# Designing a minibinder against a bacterial DUF1844 protein

How does a small protein grip a surface that is partly greasy and partly charged? The site on our target, a bacterial DUF1844 domain-containing protein, mixes leucines and methionines with serines, acidic residues and lysines. Covering nonpolar groups is generally favorable, whereas covering polar ones costs them their water, a loss that new interactions must repay.

Target sequence: MDAKEEVLNREKESEENSKKRESENQIPPLKMSFSLFISSLGMQALMHLGEIVNPLTNKKEQDLKQAKQTIDILEILEQKTKGNLDKDEEQMLKNLLYEVMMKYVEKNK

Starting binder, 88 residues: DSETAKRVVKYVLRFFLRAARRAVKEGDKEALYQIAQDAYAFRLFPINDEEIREAVYRFVELLEKLVSGEGDEEEVLEEMEEVIEELD

All structures and binding outcomes here come from computational prediction, not measurement. Each variant is built on, and compared with, the running best, which is initially the starting binder. Mutations always refer to the binder.

## Phe15Leu, Gln37Trp and Phe42Glu

Phe15, in the binder's first helix, packs against target Ser35, Asp88, Glu89 and Met92. In the second helix, Gln37 grazes target Leu30, and Phe42 rests on target Ser39 and Met43.

Upon these mutations, the complex is predicted to form far less readily. No reliable binding pose emerges. Losing two aromatic rings may be costly, but the three effects cannot be separated.

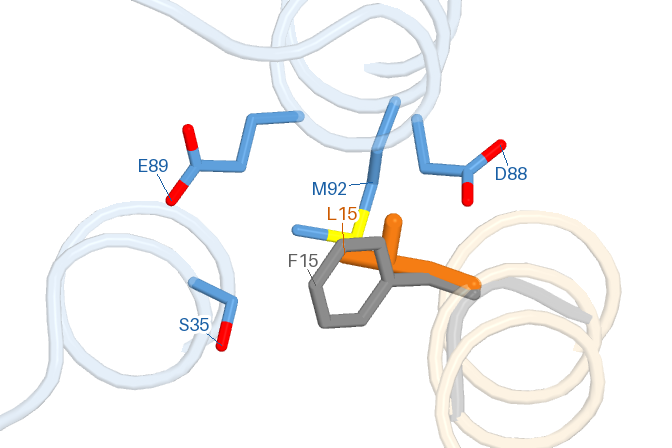
Phe15Leu overlaid on the earlier pose, with the old side chain gray, the new one orange, and target Ser35, Asp88, Glu89 and Met92 blue. Throughout, dashed lines are the polar contacts of just the one model drawn; the text follows the consensus of the predictions, so the two can differ.

## Thr4Val

Thr4, early in the first helix, contacts target Lys103.

Compared with the running best, this variant shows a gain in predicted affinity. Val4 keeps Lys103 and adds target Leu46, Glu51 and Glu99. Replacing a hydroxyl with a methyl probably suits the leucine and the carbon stems of the charged side chains. Thr4Val is carried forward.

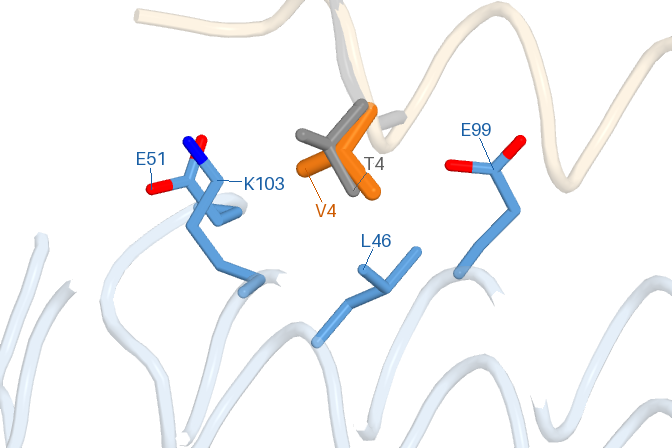
Thr4Val with target Leu46, Glu51, Glu99 and Lys103.

## Asp1Leu, Ala5Glu and Phe15Leu

Terminal Asp1 brushes target Glu51 and Lys60, while first-helix Ala5 brushes target Leu46, Glu51 and Ile52. Phe15 occupies its patch around target Met92.

Predicted affinity decreases sharply, and the binder cannot be placed with confidence. Phe15Leu has now appeared in two such variants, though never alone; a new negative charge near target Glu51 could also contribute.

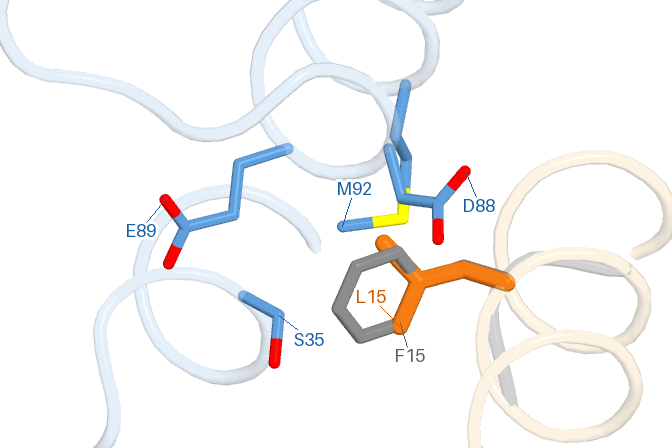
Phe15Leu overlaid on the earlier pose, beside target Ser35, Asp88, Glu89 and Met92.

## Val4Asn

Val4 lies against target Leu46, Glu51, Glu99 and Lys103.

In this variant, the modelled interaction is greatly weakened. Asn4 touches Glu51 and Lys103 and hydrogen-bonds to Glu99, but loses Leu46. Like the threonine comparison, this suggests that nonpolar packing is worth more here than a polar group.

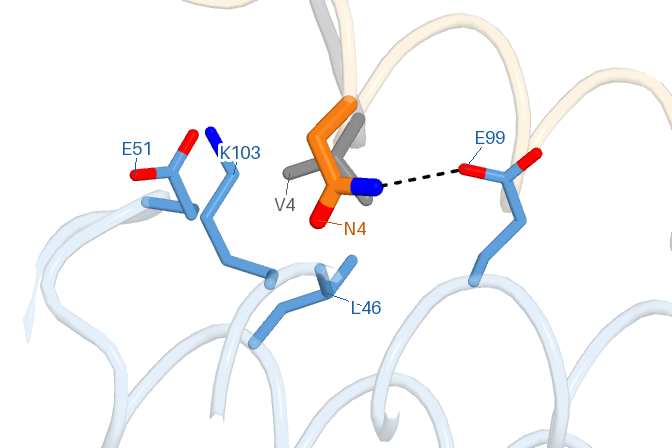
Val4Asn with target Leu46, Glu51, Glu99 and Lys103.

## Phe42Met

The Phe42 ring covers target Ser39 and Met43.

With methionine, predicted affinity is lower. Met42 holds no consistent contact, although binder Phe45 now reaches Ser39. A flexible chain apparently cannot replace a broad, rigid ring, even when both are hydrophobic.

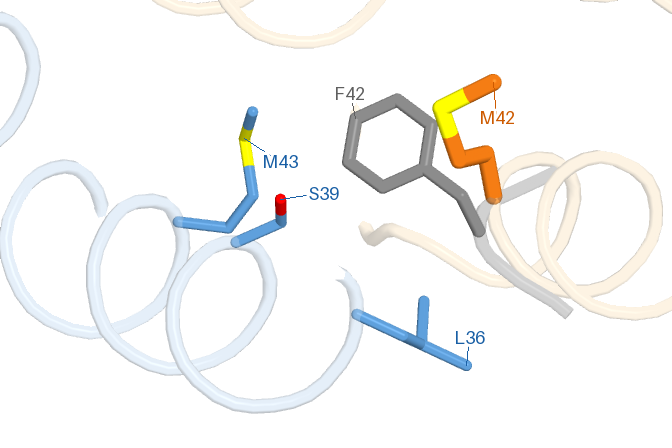
Phe42Met with target Leu36, Ser39 and Met43.

## Phe15Gly

Phe15 spans target Ser35, Asp88, Glu89 and Met92.

Judging by the prediction, this variant's affinity is lower. Gly15 only skims Asp88 and Met92, and the binder shifts, bringing its Phe16, Asp38 and Phe45 against target Met92, Leu36 and Ile52, respectively. These contacts seem not to repay the missing ring, and glycine may also loosen the helix.

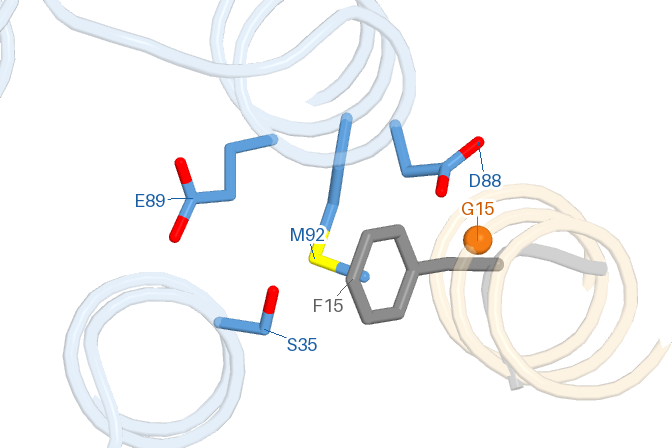
Phe15Gly with target Ser35, Asp88, Glu89 and Met92.

## Ile47Val

Ile47, in the loop after the second helix, packs against target Met43.

Upon this mutation, the complex is expected to form about as readily. The shorter valine hardly reaches Met43, while binder Asp38 and Phe45 gain contacts with target Leu36 and Ile52. Either the lost packing is minor or the gains offset it. The running best keeps isoleucine.

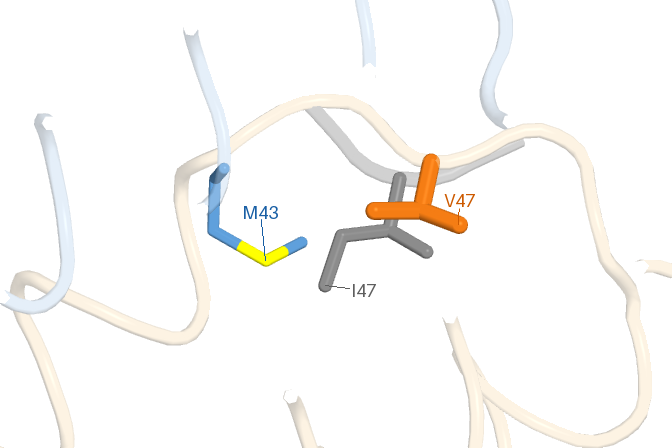
Ile47Val with target Met43.

## Tyr11Arg, Arg18Glu and Asp38Asn

In the first helix, Tyr11 lies on target Asn95 and Glu99, and Arg18 forms a salt bridge with target Asp88. Second-helix Asp38 hydrogen-bonds to target Ser33.

Relative to the running best, this binder shows a large loss of predicted affinity, with no dependable pose. Reversing the charge opposite Asp88 is a plausible cause, but two other interface positions change with it.

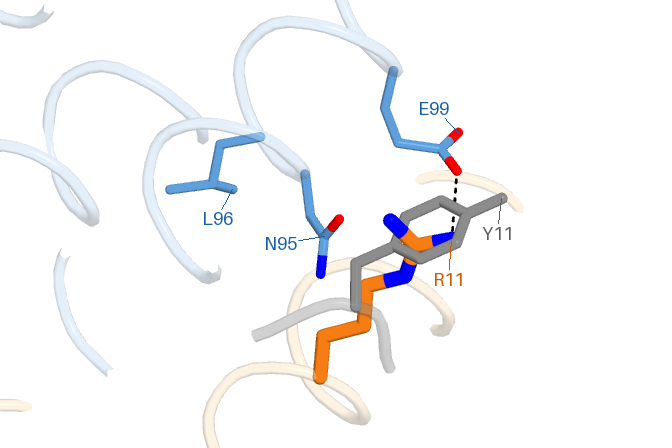
Tyr11Arg with target Asn95, Leu96 and Glu99.

## Phe16Trp

Phe16, in the first helix, makes only glancing contact with target Ser35.

Following this mutation, predicted affinity increases. Trp16 hydrogen-bonds to Ser35 and packs against target Leu36. Indole offers both a larger surface and an NH donor, which likely suits a serine next to a leucine. Phe16Trp joins the running best.

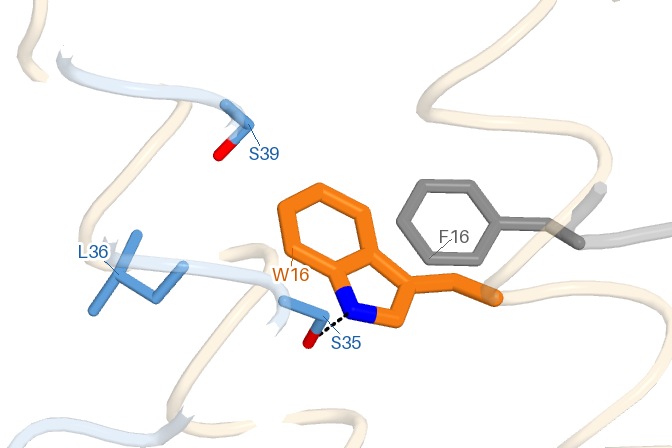
Phe16Trp with target Ser35, Leu36 and Ser39.

## Gln37His

Gln37 just reaches target Leu30.

In this variant, the computed interaction is essentially preserved. His37 packs against Leu30, but this contact, probably peripheral, brings no clear benefit. Glutamine stays.

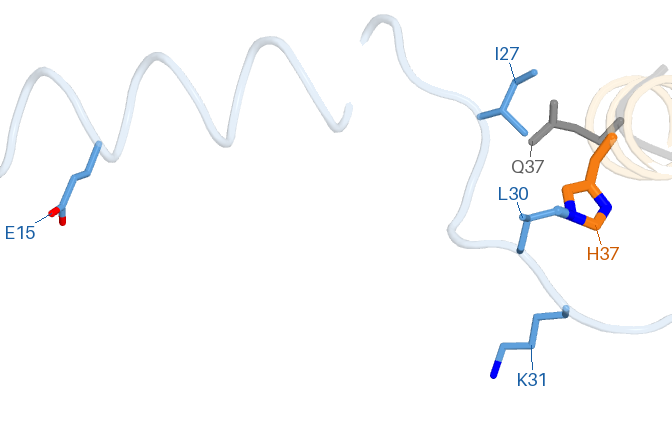
Gln37His with target Glu15, Ile27, Leu30 and Lys31.

## Arg7Phe, Val9Thr and Phe42Ile

In the first helix, Arg7 forms a salt bridge with target Glu99, and Val9 contacts target Met43. Phe42 sits against target Ser39 and Met43.

Predicted affinity for this combination is much lower, and no convincing pose is found. It removes a charge pair and alters two nonpolar neighbors of Met43; any of these could matter.

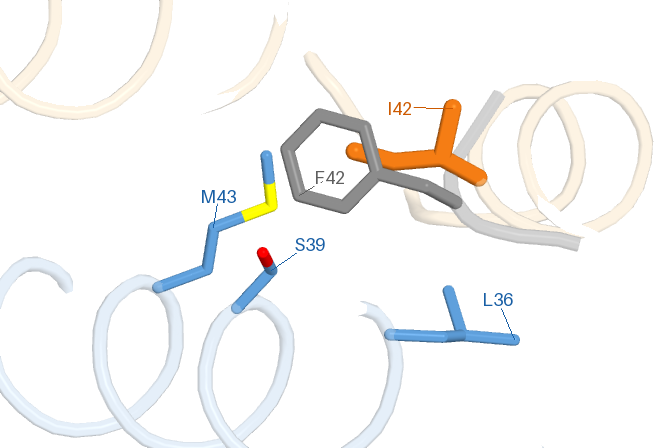
Phe42Ile with target Leu36, Ser39 and Met43.

## Asn48Gln

Loop residue Asn48 rests against target Val53.

The variant's predicted affinity appears about the same. Gln48 retains Val53, and binder Tyr33 picks up target Ile27. The loop seems to accommodate either amide, and the running best is unchanged.

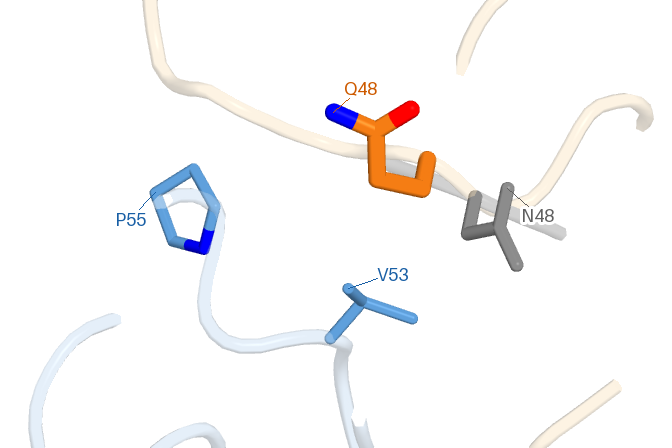
Asn48Gln with target Val53 and Pro55.

## Phe42Asn

We return to Phe42 and its target partners, Ser39 and Met43.

With asparagine here, the complex is predicted to form less readily. Asn42 only grazes target Leu36 and Ser39. Binder Val8 gains Met43, but Trp16 loses Leu36. As with methionine, the ring's packing goes unreplaced, which probably explains the decline.

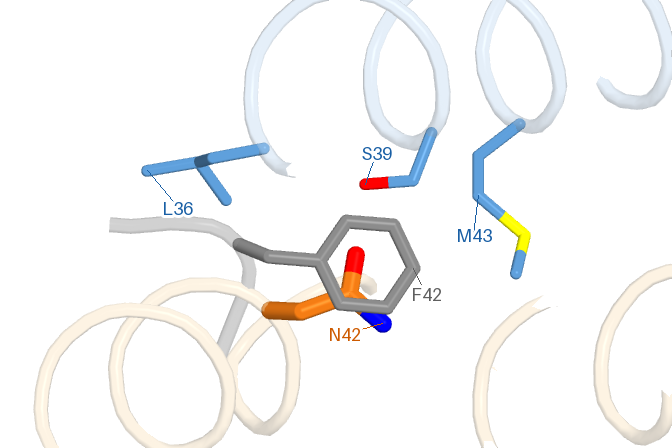
Phe42Asn with target Leu36, Ser39 and Met43.

## Ser2Asn, Phe42Leu and Val67Pro

Near the binder's N-terminus, Ser2 makes a backbone hydrogen bond to target Glu51. Phe42 contacts target Ser39 and Met43, while third-helix Val67 has no regular target partner.

Against the running best, predicted affinity falls steeply. Asn2 and Pro67 make no stable target contact, Leu42 merely brushes target Leu36, and binder Val4 loses Glu51. Proline may also disrupt the third helix, so leucine cannot be singled out.

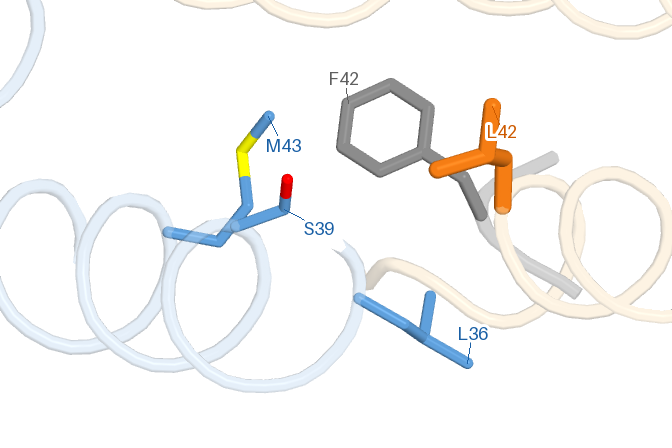
Phe42Leu with target Leu36, Ser39 and Met43.

## Arg18Glu

Arg18 packs against target Asp88 and pairs with its charge.

Expected affinity decreases with this mutation. Glu18 makes no lasting contact, and binder Tyr11 loses a hydrogen bond to target Glu99. Attraction has presumably become repulsion. The loss is smaller than in the earlier triple variant containing Arg18Glu, suggesting that its companions contributed there.

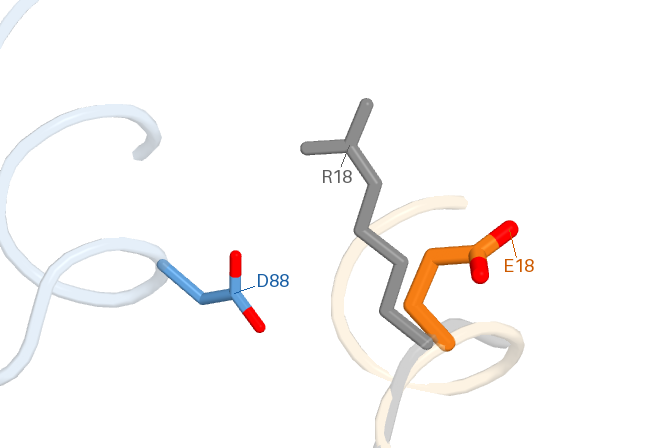
Arg18Glu with target Asp88.

## Tyr11His, Lys29Gln and Arg43Ser

Tyr11 packs against target Asn95 and Glu99 and hydrogen-bonds to the latter. Second-helix Lys29 and Arg43 have no persistent target contacts.

In this variant, the predicted interaction is strengthened. His11 keeps the same partners and the hydrogen bond, while Gln29 and Ser43 remain unengaged. The contacts do not explain the gain, and no single mutation can be credited. All three are carried forward.

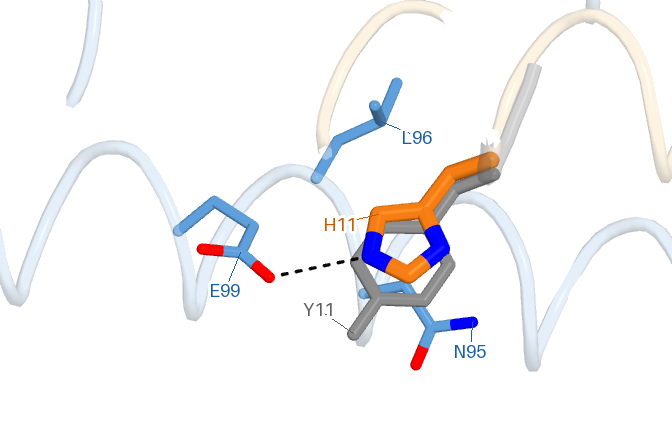
Tyr11His with target Asn95, Leu96 and Glu99.

## The resulting design

The best design overall combines Thr4Val, Tyr11His, Phe16Trp, Lys29Gln and Arg43Ser. Its interface is modelled with confidence, and its predicted binding is far better than the starting binder's.

Final sequence: DSEVAKRVVKHVLRFWLRAARRAVKEGDQEALYQIAQDAYAFSLFPINDEEIREAVYRFVELLEKLVSGEGDEEEVLEEMEEVIEELD

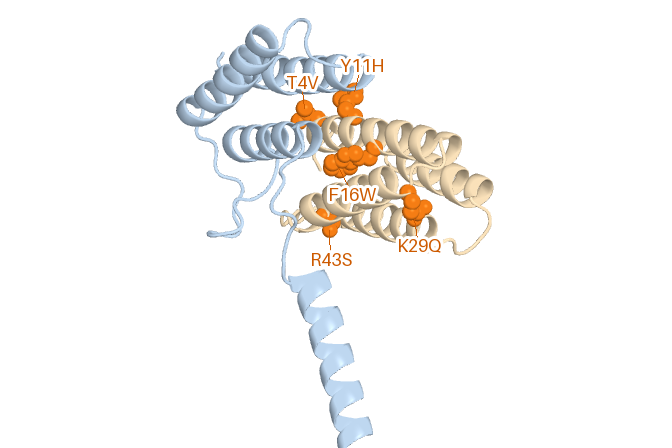
The final complex, with the target pale blue, the binder pale orange, and side chains that differ from the start as orange spheres.

## What this target asks of a binder

The predictions favor nonpolar packing flanked by matched polar groups. Binder position 4 prefers valine to threonine or asparagine beside target Leu46. Phenylalanine is favored at 15, against target Met92, and at 42, against target Ser39 and Met43. At 16, tryptophan serves both target Ser35 and Leu36. Binder Val8, Val9 and Val12 complete the hydrophobic face, though none is tested alone.

Among the polar positions, the predictions favor arginine at 18, facing target Asp88. The model also pairs binder Arg22 with Asp88 and binder Arg7 with target Glu99, while tyrosine or histidine at 11 can hydrogen-bond to Glu99. Positions 37, 47 and 48 tolerate the modest substitutions tried.

The predictions argue against removing the rings at 15 and 42, placing a polar side chain at 4, or setting a negative charge opposite target Asp88.